# Minibinder design against a pyrroline-5-carboxylate reductase dimerisation domain-containing protein

The surface covered by this 63-residue minibinder was an exposed β-strand edge flanked by two helical patches, one largely hydrophobic and the other rich in serine. The target was the pyrroline-5-carboxylate reductase dimerisation domain-containing protein of a Microbacteriaceae bacterium, possibly just one domain of it. All structures and binding effects here came from computation rather than experiment.

Target sequence: MPNTPSGVGKGVTGMSIGTTVSPDQSREVETLFGTVGEVLVIAEEQINALSSLSGSGPAYVYFFMEKFLEVAGELGFSPDQAEVMIRGTFVGALALLEQSGQAPHELREAVTSPQGTTEAALNVYAAADLPSIIRQASAAAIARAQELAGD

Starting binder: GEEEIREAARKLAKVGIAFYRNPDTGNYELLKPEDGEVYLRIVTNDYEKALRIAELLYELFSR

In the starting model, the binder's third strand paired with the target strand: binder Tyr39, Arg41 and Val43 made backbone hydrogen bonds to target Gly18, Ser16 and Gly14. The binder's second helix lay on the hydrophobic patch of target Leu32, Phe33 and Val36. Each candidate was compared with the parent, meaning the best design up to that point.

## T25E + L60Q

T25E + L60Q was predicted to be tolerated, with no real gain, so the parent stayed. Binder Leu60 had rested against target Glu28 and Leu32, while binder loop residue Thr25 had grazed target Ser51 and Gly55. Both replacements were more polar, but the candidate could not be placed reliably on the target, leaving their contacts unknown.

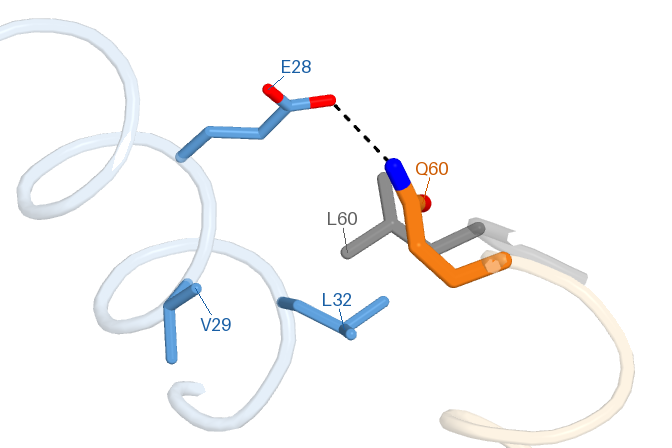
Binder mutation L60Q, with the old side chain gray, the new one orange, and target Glu28, Val29 and Leu32 blue. In every panel, a dashed line is a polar contact in that particular model; only those that persist from model to model count as bonds in the text.

## N27V + K49I

N27V + K49I was predicted to bind better and became the parent. In the binder's second strand, Val27 replaced hydrogen bonds to target Ser51 and Ser54 with simple packing against Ser51. In its second helix, Ile49 gave up the lysine's hydrogen bond to the target Glu38 backbone, kept contact with target Val36 and reached target Gly9 and Gly11. Nonpolar groups cost less to remove from water, which may explain the gain, though neither mutation was tested alone.

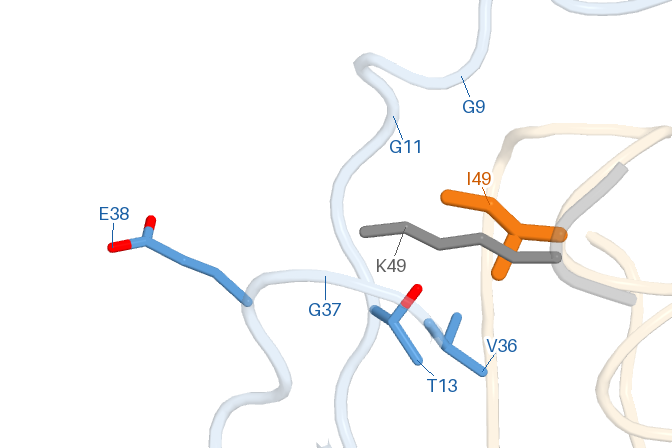
Binder mutation K49I with target Gly9, Gly11, Val36 and Glu38.

## I17V + V43W + L60Y

The predicted effect of I17V + V43W + L60Y was positive, and all three mutations were carried forward. Binder Trp43 kept the backbone bond to target Gly14. Where valine had touched only target Gly14 and Ile47, the indole spread across target Val12, Ile47, Leu50, Ser51, Ser54 and Gly55, and the residue hydrogen-bonded to Ser51. The small serines and glycine probably left room for a broad ring.

On the binder's second helix, Tyr60 retained leucine's contact with target Leu32 and added packing and a hydrogen bond to target Glu28. Binder loop position 17 made no lasting contact either way. The two aromatics were thus the likelier contributors, in unknown shares.

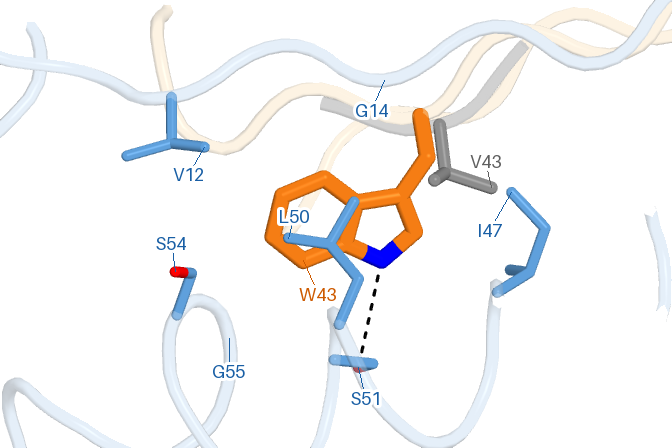
Binder mutation V43W with target Val12, Ile47, Leu50, Ser51, Ser54 and Gly55.

## Y39I + I42L

Y39I + I42L was predicted to bind worse and was dropped. Both mutations lay in the binder's pairing strand. Ile39 held the backbone bond to target Gly18 but lost the tyrosine's contact with target Val21, perhaps for lack of reach. Binder Leu42 touched target Thr13 instead of Met15 and Phe33, so hydrophobic packing suffered at both positions.

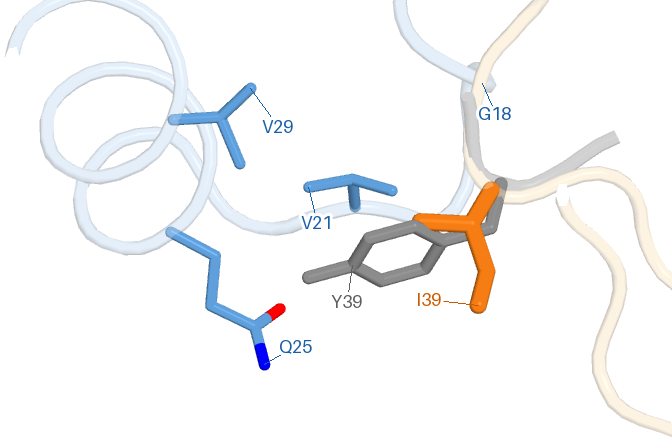
Binder mutation Y39I with target Gly18, Val21, Gln25 and Val29.

## R21Q + R52K

R21Q + R52K was predicted to be neutral, and the parent was kept. Position 21, in the binder's first strand, had no persistent target contact before or after. Binder Arg52, in the second helix, had only brushed target Thr35 and Val36, so little was at stake when lysine lost that contact.

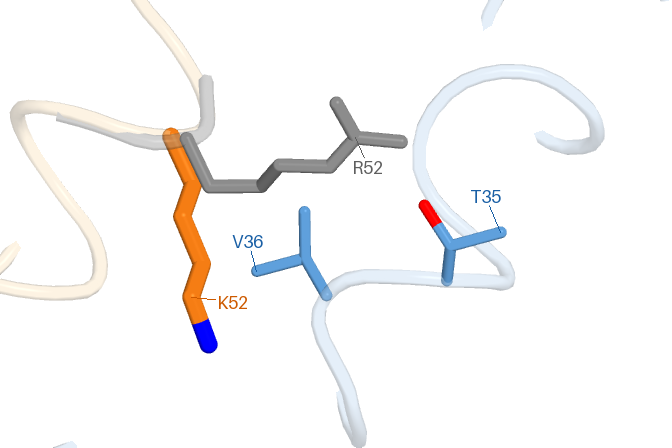
Binder mutation R52K with target Thr35 and Val36.

## V38S + I53H

V38S + I53H was predicted to be tolerated but did not displace the parent. On the binder's pairing strand, Ser38 turned a marginal contact with target Glu44 into a hydrogen bond. On its helix, His53 preserved isoleucine's packing against target Phe33 and Val36 and added target Thr13. The cost of burying polar groups may have offset these gains, and binder Trp43 also lost its hydrogen bond to target Ser51.

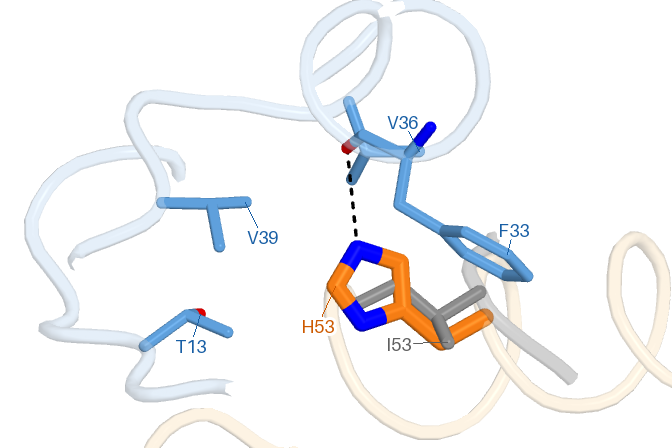
Binder mutation I53H with target Thr13, Phe33 and Val36.

## Y39M + T44Q

For Y39M + T44Q, predicted binding was about the same, and neither mutation was kept. Binder Met39 maintained both the bond to target Gly18 and the packing against target Val21, suggesting that a long, flexible side chain could stand in for the ring. Further along the strand, binder Gln44 kept threonine's hydrogen bonds to target Val12 and Thr13, though not its packing against Thr13.

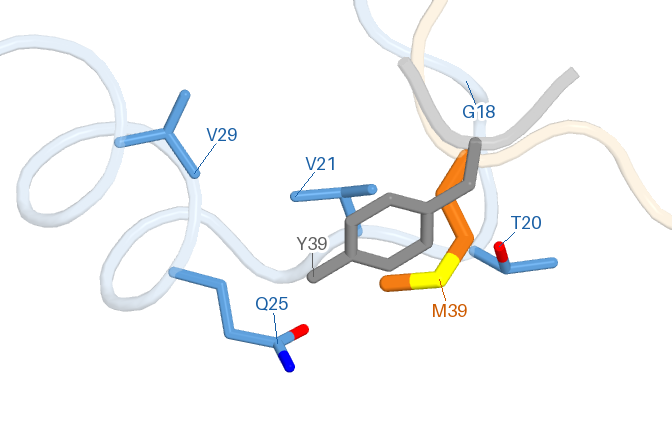
Binder mutation Y39M with target Gly18, Thr20 and Val21.

## Y28Q + V38D + E48Q

Y28Q + V38D + E48Q was predicted to be severely damaging and was discarded. No trustworthy bound arrangement emerged. In the parent, binder Tyr28 (second strand) and Glu48 (second helix) had made no stable target contact, and binder Val38 had skimmed target Gly18 and Glu44. Aspartate might have been repelled by that glutamate, or losing the tyrosine might have unsettled the binder's fold, but the contacts could not establish a cause.

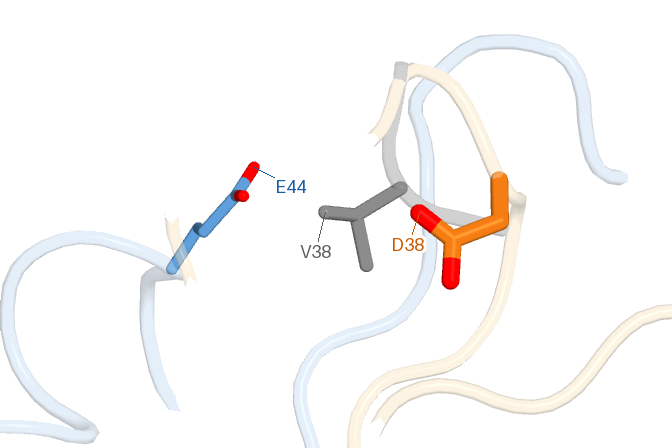
Binder mutation V38D with target Glu44.

## G16N + I42L

G16N + I42L was predicted to be advantageous, and this candidate became the parent. Binder loop position 16 had no lasting target contact as either residue, while binder Leu42 kept target Met15 but lost Phe33. Elsewhere, binder Thr25 and Leu40 gained packing against target Gly55 and Ile17, respectively, and some other contacts disappeared. These shifts did not clearly explain the gain. I42L had also appeared in a candidate predicted to bind worse, so it could not be credited alone.

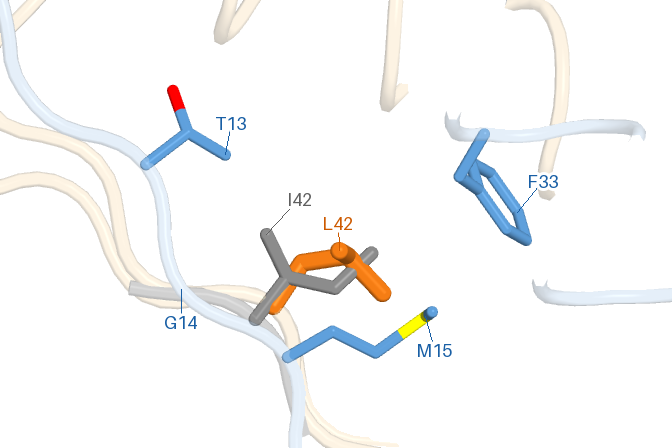
Binder mutation I42L with target Thr13, Met15 and Phe33.

## W43V + Y60K

The predicted effect of W43V + Y60K was negative, so the parent stood. Binder Val43 kept the strand pairing and target Ile47 but no longer reached target Val12, Leu50, Ser51, Ser54 or Gly55. Binder Lys60 formed a salt bridge with target Glu28 and still touched Leu32, but lost the tyrosine's packing against target Glu28 and Val29. The new charge pair apparently could not make up for the lost aromatic surface.

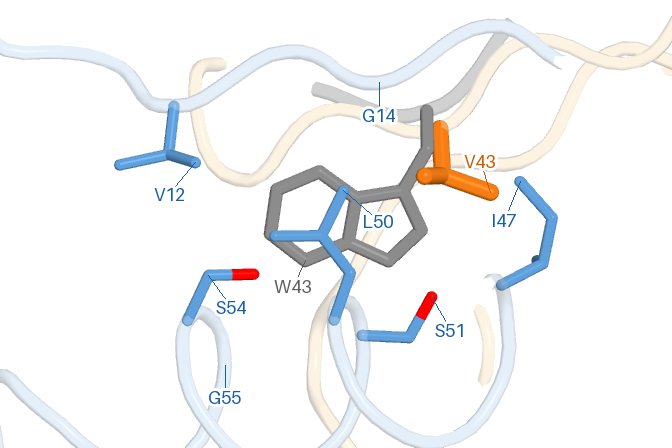
Binder mutation W43V with target Val12, Ile47, Leu50 and Ser51.

## E29D + L56F

E29D + L56F was predicted to bind far worse and was set aside. Binder Leu56, in the second helix, had sat against target Leu32 and Phe33, and binder Glu29, in the second strand, had lightly touched target Ile47. Phenylalanine may have been too bulky between the helices, but the modelled complex was too uncertain to show what either new residue did.

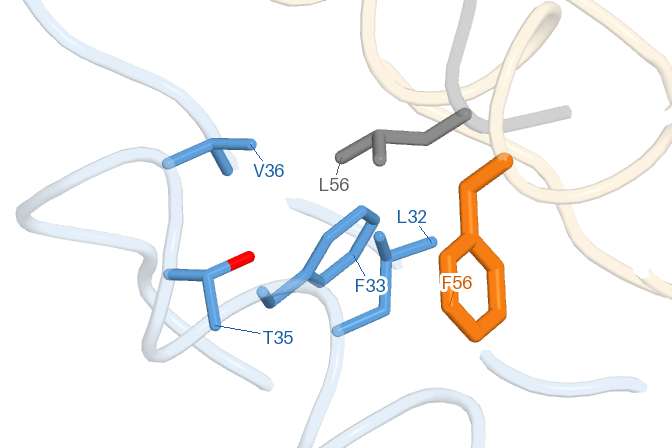
Binder mutation L56F with target Leu32, Phe33, Thr35 and Val36.

## L42V + W43V

L42V + W43V had a strongly negative predicted effect and was not kept. Binder Val42 held target Met15 and regained Phe33. Binder Val43 touched target Gly14, Ile47 and Leu50 but gave up the rest of the indole's footprint. Losing the ring was a plausible cause, although the contacts did not explain why the drop was so large.

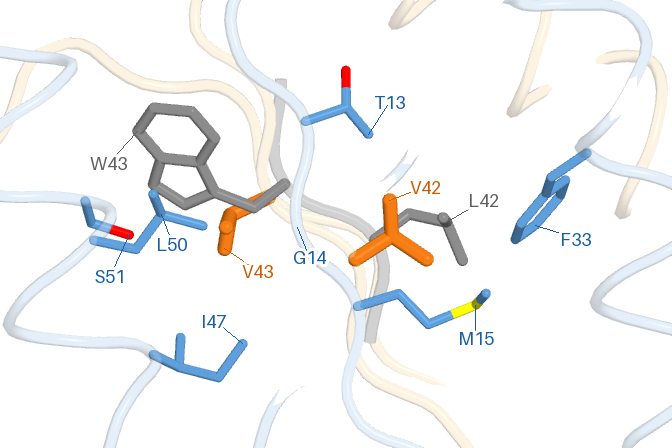
Binder mutations L42V + W43V with target Met15, Phe33, Ile47, Leu50 and Ser51.

## Y39I + W43V + D46S

Y39I + W43V + D46S was predicted to be highly damaging, leaving the parent in place. Binder Ile39 lost target Val21, binder Val43 packed against only target Ile47 and Ser51, and binder loop residue Ser46 lost aspartate's contact with target Ser6. Both mutated strand positions kept their backbone bonds, suggesting that pairing needed side-chain support.

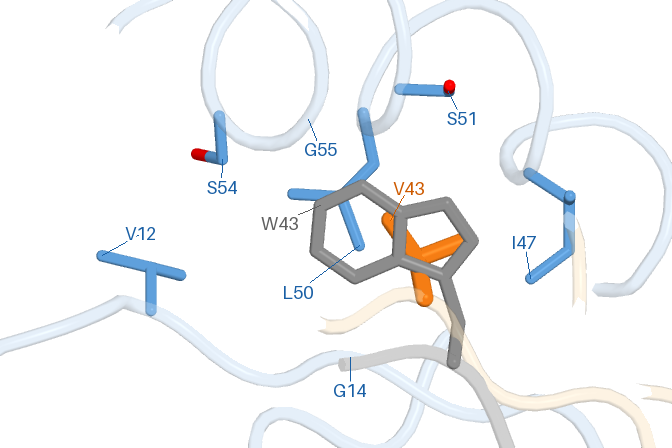
Binder mutation W43V with target Gly14, Ile47, Ser51 and Ser54.

## E29M + L57I

E29M + L57I was predicted to bind much worse and was dropped. Binder Met29 lost a faint contact with target Ile47, while Ile57, in the binder's second helix, met target Phe33 as leucine had. These small changes did not account for the outcome. A β-branched residue may have suited the helix poorly, or binder Glu29 may have mattered indirectly, since both candidates that replaced it fared badly.

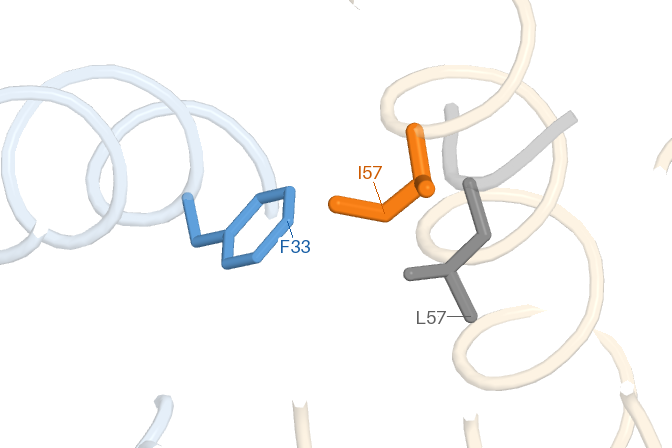
Binder mutation L57I with target Phe33.

## Y39L + I49M + R63M

The predicted effect of Y39L + I49M + R63M was strongly negative, and the parent remained. Binder Leu39 stayed paired with target Gly18 but missed Val21. At the binder's C-terminus, Met63 removed a salt bridge to target Glu28. Binder Met49 reached target Thr13 and Gly37 in addition to Val36, but that wider contact apparently did not compensate.

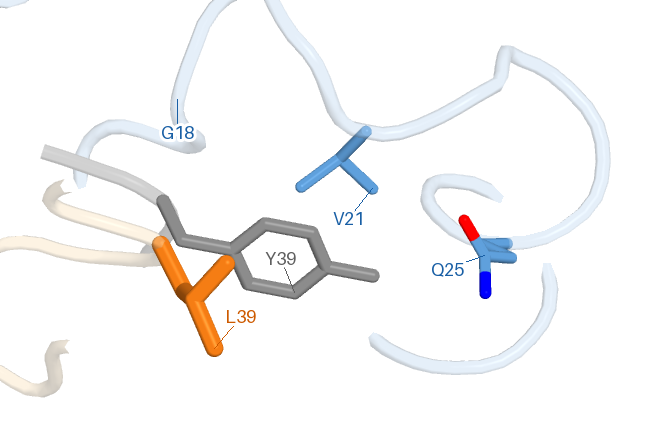
Binder mutation Y39L with target Gly18, Val21 and Gln25.

## I49V + L56Q

I49V + L56Q was predicted to bind worse and was not carried forward. Binder Val49 still touched target Val36. Binder Gln56 kept target Leu32 and gained a hydrogen bond to Thr35, but lost Phe33. An amide was probably a poorer match than leucine for this hydrophobic patch, though the smaller residue at binder position 49 could also have contributed.

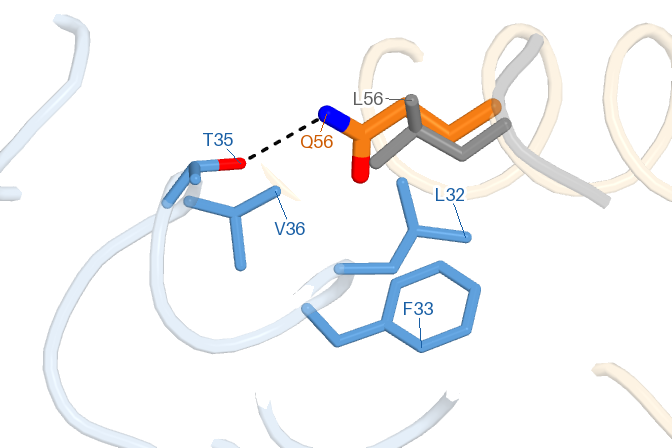
Binder mutation L56Q with target Leu32, Phe33 and Thr35.

## Y39I + W43V

Y39I + W43V was predicted to be damaging, and the parent was retained. Both backbone bonds survived, but binder Ile39 lost target Val21, and packing at binder position 43 shrank to target Gly14 and Ile47. The same pair had fared worse still with D46S, which suggested that binder Asp46 was useful, at least in that background.

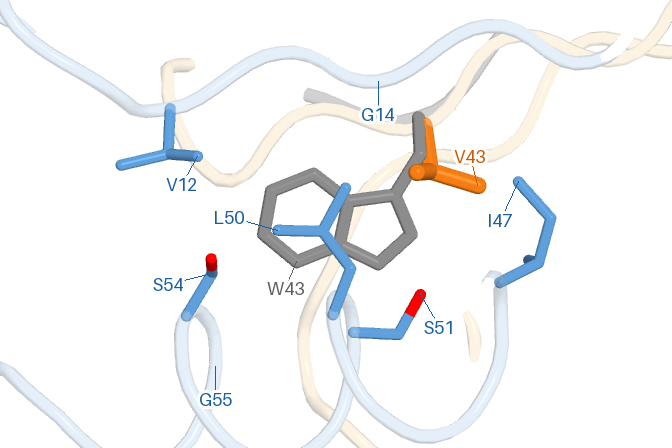
Binder mutation W43V with target Val12, Gly14, Ile47 and Gly55.

## Final design

The best design overall came from the G16N + I42L candidate. It carried G16N + I17V + N27V + I42L + V43W + K49I + L60Y, was predicted to bind far better than the start, and had a confidently modelled interface.

Final binder: GEEEIREAARKLAKVNVAFYRNPDTGVYELLKPEDGEVYLRLWTNDYEIALRIAELLYEYFSR

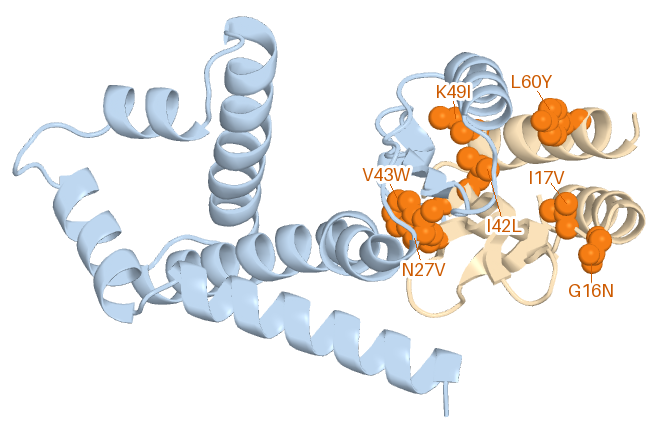
The final complex, with the target pale blue, the binder pale orange and side chains that differ from the start as orange spheres.

## What the predictions favored

The predictions favored a binder strand, residues 39 to 44, paired along the target's exposed edge and backed by side-chain packing. Tryptophan at binder position 43 covered the target helix from Ile47 to Gly55, and every return to valine was unfavorable, though always alongside other mutations. Binder position 39 appeared to need the reach of tyrosine or methionine to meet target Val21. Between them, binder Leu40 and Leu42 covered target Met15, and binder Arg41 formed a salt bridge with target Glu44.

Against target Leu32, Phe33 and Val36, the favored binder helix presented aliphatic Ile49, Ile53, Leu56 and Leu57, with histidine tolerated at 53. Binder Tyr60 and Arg63 supplied a hydrogen bond and a positive charge for target Glu28.

The changes most consistently disfavored were valine at binder position 43 and isoleucine or leucine at 39. Thinner evidence, also from combined mutations, argued against aspartate at 38, valine at 42, phenylalanine or glutamine at 56, isoleucine at 57, and replacing binder Tyr28, Glu29, Asp46 or Arg63.